Client: My starting design is a nanobody: QVQLVESGGGLVQAGGSLRLSCAASRRGGSISSMAWFRQAPGKEREFVAKIVLILGITTYGDSVKGRFTISRDNAEYLVYLQMDSLKPEDTAVYYCAARVYRERLPPGEQYKYWGQGTQVTVSS
Its target is a nuclear transport factor 2 family protein from Alphaproteobacteria: MKLAALALAALLALPGAVQAQQLLESYTAYLSAHDHYNSRGVRLTAYWQVIRQDRANFHRFGTGDPQDEWDRFFGSMQNRAVMEQMILNGTVEPGVASYIVNNEVMVQVDVYGYGNQISYVNVTAY

The predicted pose of the binder on its target:
């Protein structure tokens, strides 16, 4: 095992240890009308639900929008399941959060963490 | 690369108004949002206002909400900060900042491009 890998494991095990955060992935997505409903047709009312639904539509259901980019994390159902907390750990402005729920919009999603461990997600509208 | 030039700063009496402008160069690609920050002596830099240029979504810092208005002219990549009901506590250097479409920012950074700042001084 490389020394760098051992040092990472030791840092993750120590109380109060801080992992150096890195930009792990950045993708853009078009949050279209169908991303605003779950697979049972129920209207989503929180912005992180819309963002999660976009990734489920793209990765799981094959119904992503032409503008949607691939990402390396959210093909995993386990990573989609924690997406709410990761988005809440990061930043989105309140006006942007409301806009995402109520409108079709392009977003950039920036995933931060260490290695393959997601710590938080920032969302920017444009 | 984006270059930002602020203007409109100066000295004003409390209760007065100023309008700041920020012009962005078109050489830096497609700018997605622009913001104003301020820094008073001995204080940390404070968020003032932000606008998402295409969508027109605006956000304000709590200390300026209701008194300051950010607006845009997308044809010129110009952003304005209208500052009304100015208080001595608004005295600071005001900085314009910009984020470019698809900008990949390291942790802790929200804007990559910054102007040199313009001084606003509010006297009592």
């Amino acid at each position: 095992m490389k020394l760098a890998a051992l040092a990472l494991a030791a840092l993750l095990a120590l109380p109060g240890a801080v992992q150096a955060q890195q930009l792990l992935e950045s993708y853009t997505a078009y949050l279209s009308a169908h991303d605003h409903y779950n697979s049972r047709g129920v209207r989503l009312t929180a912005y992180w639900q819309v963002i999660r639904q976009d990734r489920a539509n793209f990765h799981r259901f094959g119904t992503g929008d032409p503008q949607d980019e691939w990402d390396r994390f959210f093909g995993s159902m386990q990573n989609r399941a924690v997406m709410e907390q990761m988005i809440l750990n990061g930043t989105v402005e309140p006006g942007v959060a409301s806009y995402i729920v109520n409108n079709e919009v392009m977003v950039q999603v920036d995933v931060y963490g260490y290695g393959n461990q997601i710590s938080y997600v920032n969302v920017t509208a444009y | 690369q984006v270059q930002l030039v602020e203007s409109g700063g100066g000295l004003v009496q409390a209760g007065g108004s100023l309008r700041l402008s920020c012009a962005a160069s078109r050489r830096g690609g497609s700018i997605s949002s622009m913001a104003w920050f301020r820094q008073a002596p001995g204080k940390e830099r404070e968020f003032v206002a932000k606008i998402v240029l295409i969508l027109g979504i605006t956000t304000y810092g709590d200390s300026v909400k209701g008194r300051f208005t950010i607006s845009r002219d997308n044809a010129e990549y110009l952003v304005y900060l209208q500052m009304d009901s100015l208080k001595p506590e608004d005295t600071a250097v005001y900085y314009c900042a910009a984020r470019v479409y698809r900008e990949r920012l390291p942790p802790g950074e929200q804007y990559k491009y910054w102007g040199q700042g313009t001084q606003v001084t509010v006297s009592s």
How does it sit?

Consultant: Numbering each chain sequentially, the binder's CDR2 lies against target E93, G95, V96, Y99 and Y126. CDR3 runs along the target's strands, making backbone hydrogen bonds to Q108 and Y112 and a salt bridge to D110. All structures and binding changes here come from a computational model, not from measurement.

Client: Binder T59 rests against target E93. Does T59Y make a better or a worse binder?

Consultant: A far worse one, by prediction. The model cannot place this design reliably, so I can only infer that a tyrosine ring is too bulky for the space beside that glutamate.

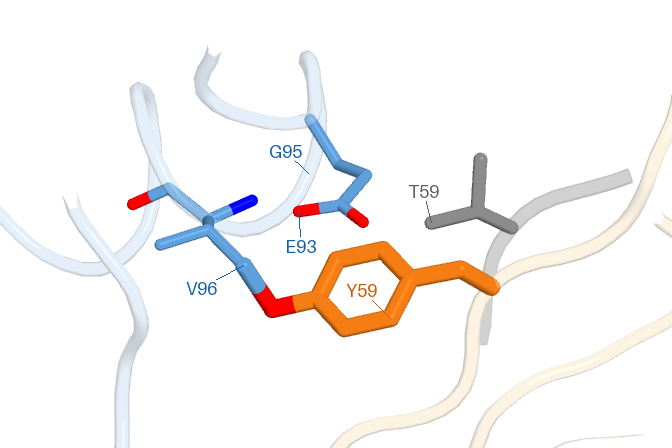
T59Y near target E93, G95 and V96, with the old side chain gray, the new one orange and target residues blue. Dashes in these pictures mark polar contacts in a single prediction; some don't hold up in repeat predictions, and the text doesn't count them.

Client: Binder L105 makes a backbone hydrogen bond to target Y112. After L105Y, is binding more or less avid?

Consultant: Much more avid, the model suggests, so this becomes the working design. The backbone bond stays, and binder Y101 gains contact with target T28. An aromatic ring may suit the strand surface near target Y112, though the contacts hardly explain so large a gain.

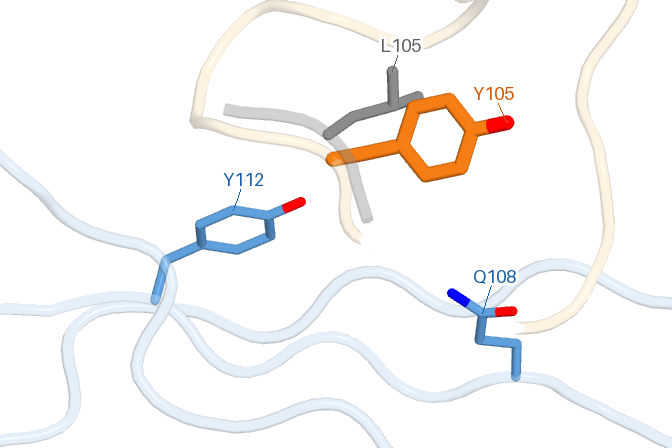
L105Y beside target Q108 and Y112.

Client: Binder L55 starts out against target Y99 and Y126. Could L55P weaken the interaction?

Consultant: Yes, it is predicted to weaken it greatly, leaving no dependable pose. Proline probably takes away leucine's reach toward those rings while constraining the CDR2 backbone.

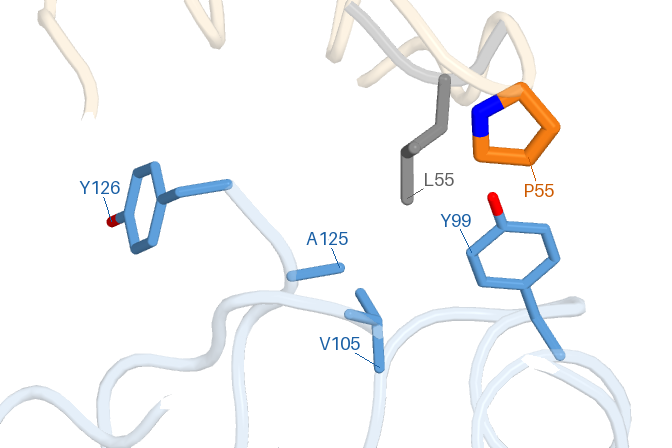
L55P near target Y99, V105, A125 and Y126.

Client: Binder I57 touches target G95, V96 and Y99, while R102 has a salt bridge to target E69 and a backbone bond to Q108. True or false: I57T/R102N would outperform the working design.

Consultant: False, it is expected to underperform badly, and its placement is uncertain. Losing hydrophobic surface, a charge pair or both could be responsible, but the mutations cannot be judged separately.

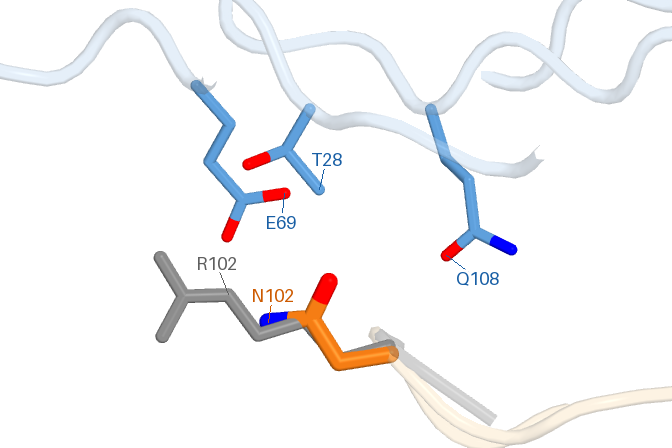
R102N laid onto the earlier pose, with target T28, E69 and Q108.

Client: In the working design, binder S32 touches target Y126, and L55 touches target Y99. Is S32P/L55Y better or worse?

Consultant: Far worse in the model, with no convincing binding arrangement. Proline might distort CDR1, or the new tyrosine might crowd a spot that accommodates leucine.

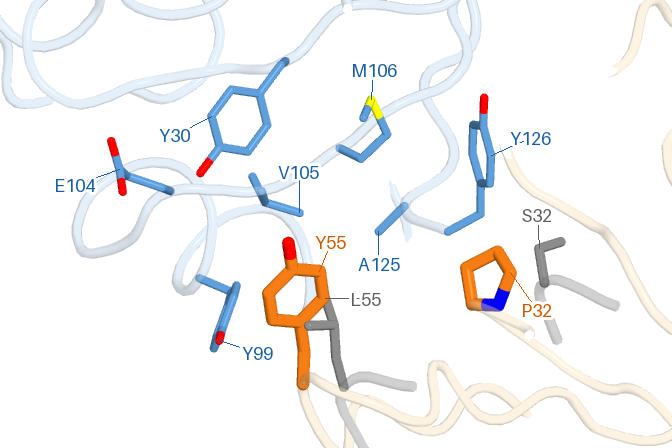
S32P/L55Y with nearby target residues, including Y99, V105 and Y126.

Client: Binder I57 lies on target G95, V96 and Y99, and E103 makes a backbone bond to target Q108. Does I57K/E103D bind more or less avidly?

Consultant: Much less avidly, according to the prediction, and no trustworthy pose emerges. Lysine brings a charge to a largely nonpolar patch, and the shorter aspartate may alter CDR3's shape. Either could matter.

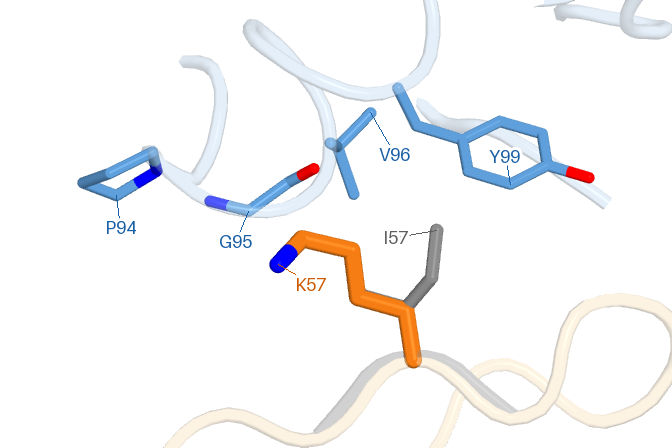
I57K laid onto the earlier pose, with target P94, G95, V96 and Y99.

Client: Binder Y101 contacts target T28 and Y126. Could Y101V weaken the interaction?

Consultant: Unlikely; it is predicted to strengthen it, and it joins L105Y in the working design. Valine keeps the contact with target Y126, and binder K50 gains a salt bridge to target E93. A compact side chain may let the binder settle more comfortably against the strands.

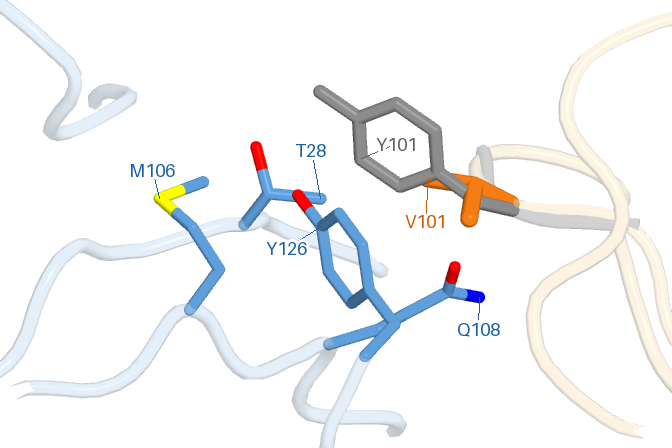
Y101V among target T28, M106, Q108 and Y126.

Client: Binder T59 now hydrogen-bonds to target E93, and P107 nestles against target Q21, Q22 and Y112. True or false: T59P/P107I would beat the working design.

Consultant: False, it is computed to fall far behind, without a reliable pose. One mutation removes a hydrogen-bonding hydroxyl and the other a ring that may shape CDR3, so both are suspects.

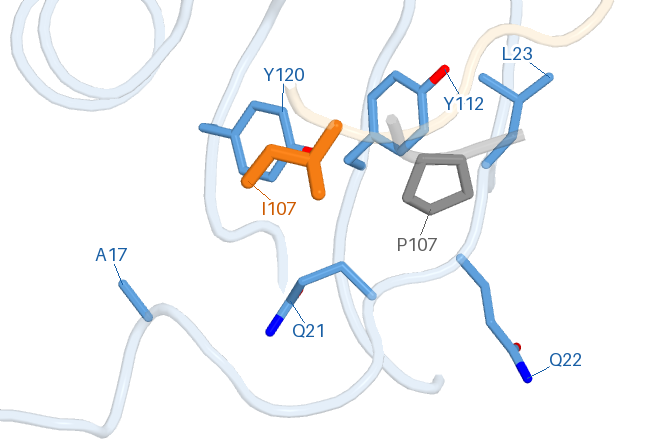
P107I with surrounding target residues, including Q21, Q22 and Y112.

Client: Binder I57 still covers target G95, V96 and Y99, while R99 pairs with target D110 and touches T124. Does I57F/R99L make a better or a worse binder?

Consultant: A worse one, the model says. The pose shifts, with F57 on target P94 and G95, and L99 only grazing target E93 and T124. Leucine cannot replace the salt bridge, and new contacts, such as binder I54 on target Y99, apparently fail to compensate. The phenylalanine may share the blame.

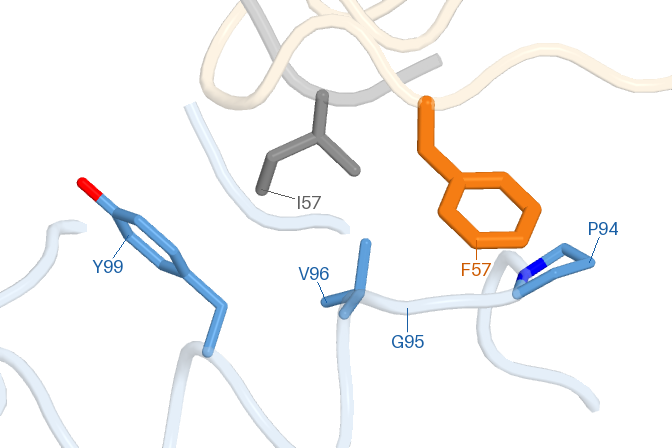
I57F beside target P94, G95, V96 and Y99.

Client: Binder L55 touches target Y99, and R102 bonds with target T28, E69 and Q108. After L55I/R102P, is binding more or less avid?

Consultant: More avid, by prediction, so both enter the working design. The binder shifts, and I55 covers target G95, V96 and Y99, while P102 only brushes target T28 and Q108. Binder S33 and V52 reach target E93, I54 reaches target Y99, and I57 ends up on target P94. Better CDR2 packing or a stiffer CDR3 may outweigh the lost arginine bonds, but neither mutation can take sole credit.

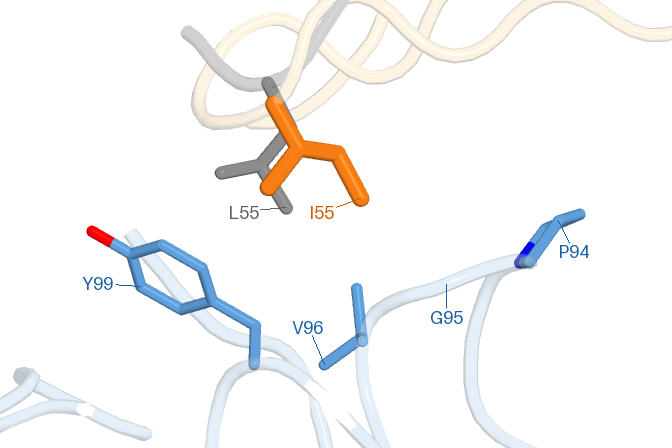
L55I with the old binder laid onto the new pose, beside target P94, G95, V96 and Y99.

Client: With binder I57 now on target P94, could I57N weaken the interaction?

Consultant: Unlikely; predicted binding stays similar, and the working design keeps isoleucine. Asparagine hydrogen-bonds to the backbone of target P94, while binder S33 loses its bond to target E93. In this pose, a polar contact seems able to stand in for packing.

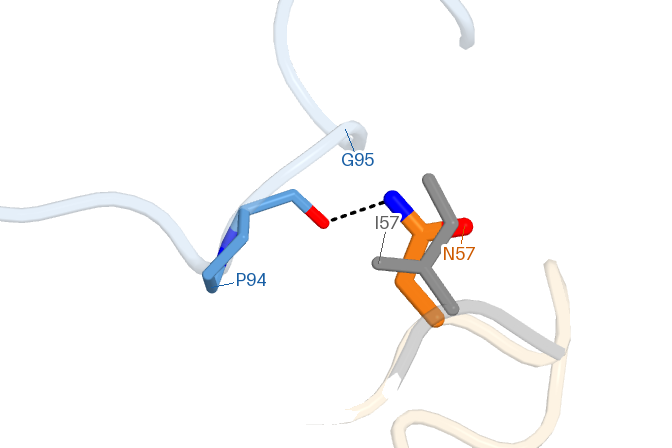
I57N next to target P94 and G95.

Client: Binder Y105 holds the backbone bond to target Y112. True or false: Y105T would outperform the working design.

Consultant: False, it is expected to underperform. The backbone bond survives and binder P102 gains contact with target T28 and Y126, though the bond from binder S33 to target E93 goes. Since leucine also trails tyrosine here, the large ring itself probably contributes.

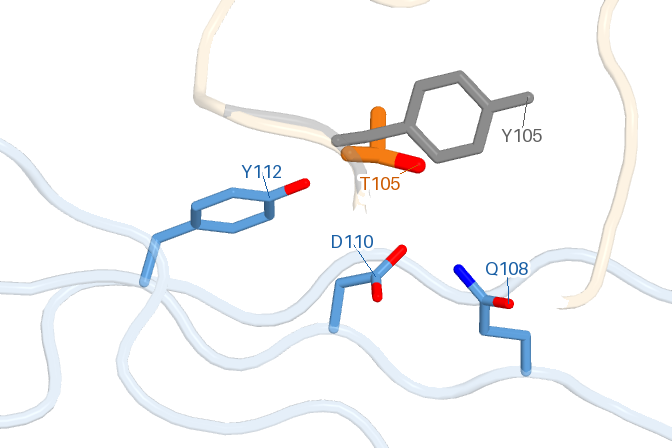
Y105T near target Q108, D110 and Y112.

Client: Binder S33 hydrogen-bonds to target E93. Is S33H better or worse?

Consultant: Neither; it is modelled as comparable, so serine stays. Histidine makes the same bond, while binder I57 loses touch with target P94. Either donor seems to satisfy the glutamate.

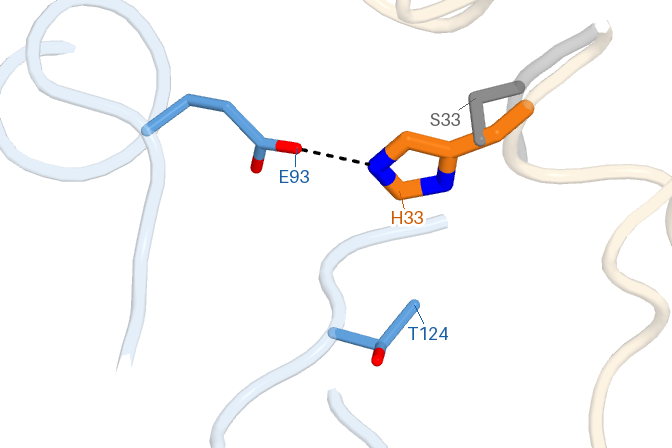
S33H beside target E93 and T124.

Client: Binder I54 lies against target Y99 and Y126. Does I54Q bind more or less avidly?

Consultant: Less avidly, the prediction suggests. Glutamine keeps only target Y126, and binder I55 and S33 lose target G95 and E93 respectively. A branched hydrophobic side chain probably fits the two rings better than a flexible amide.

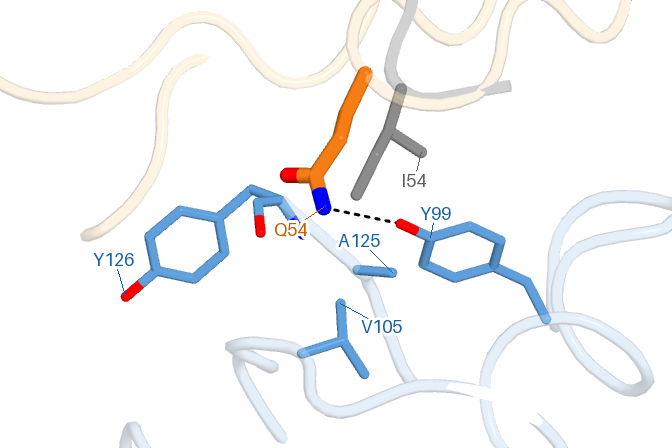
I54Q near target Y99, V105, A125 and Y126.

Client: Binder S30 touches target Y126, and Y105 has its backbone bond to target Y112. Could S30T/Y105A weaken the interaction?

Consultant: Yes, the predicted loss is large. Both contacts persist, and although binder S33 loses its bond to target E93, that also happens harmlessly with I57N. Removing the tyrosine ring is the likelier cause, given Y105T, but S30T is not tested alone.

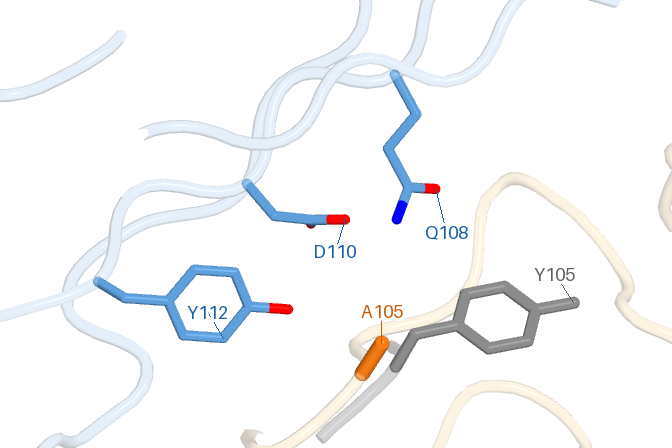
Y105A near target Q108, D110 and Y112.

Client: Binder I54 spans target Y99 and Y126, and V101 meets target Q108, T124 and Y126. True or false: I54L/V101F would beat the working design.

Consultant: False, it is computed to do far worse. F101 touches target T28, M106, Q108 and Y126, but L54 loses target Y99, and binder S33 and V52 leave target E93. The ring may pry the binder out of position despite its added contacts, consistent with Y101V, though leucine's different branching could also hurt.

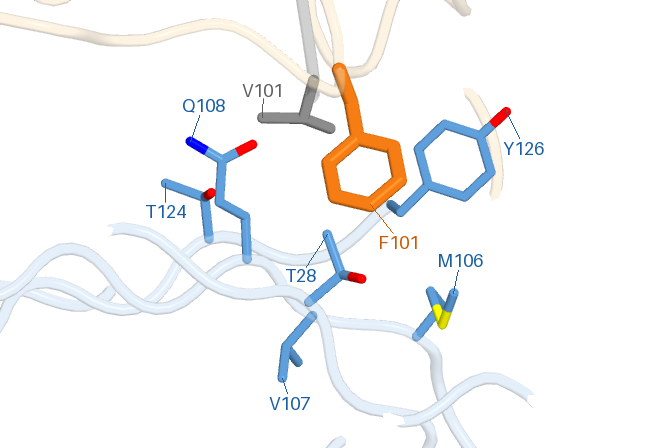
V101F among target residues including T28, M106, Q108 and Y126.

Client: Which design comes out best overall?

Consultant: L55I/Y101V/R102P/L105Y, which has a confidently modelled interface and is predicted to bind far better than the start: QVQLVESGGGLVQAGGSLRLSCAASRRGGSISSMAWFRQAPGKEREFVAKIVLIIGITTYGDSVKGRFTISRDNAEYLVYLQMDSLKPEDTAVYYCAARVVPERYPPGEQYKYWGQGTQVTVSS

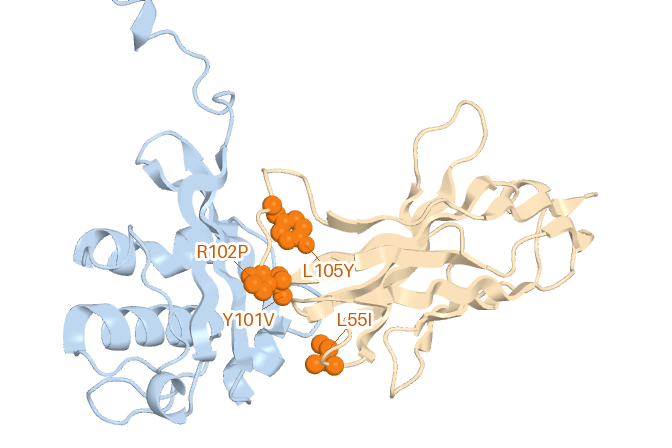
The final complex, with the target pale blue, the binder pale orange and side chains that differ from the start as orange spheres.

Client: So what does this target want from a binder?

Consultant: In CDR2, the predictions favor isoleucines at 54 and 55, covering target G95, V96, Y99 and Y126. Nearby there is some freedom in the final pose: binder position 33 takes serine or histidine as a donor to target E93, and 57 takes isoleucine or asparagine.

In CDR3, they favor a compact valine at 101 and a large tyrosine at 105, and accept proline at 102 alongside I55. The best design also retains binder R99 paired with target D110, backbone bonds from E103 and Y105 to target Q108 and Y112, and P107 against target Q21, Q22 and Y112.

They argue against shrinking binder position 105, and against an aromatic ring at 101, glutamine at 54, proline at 55 or tyrosine at 59.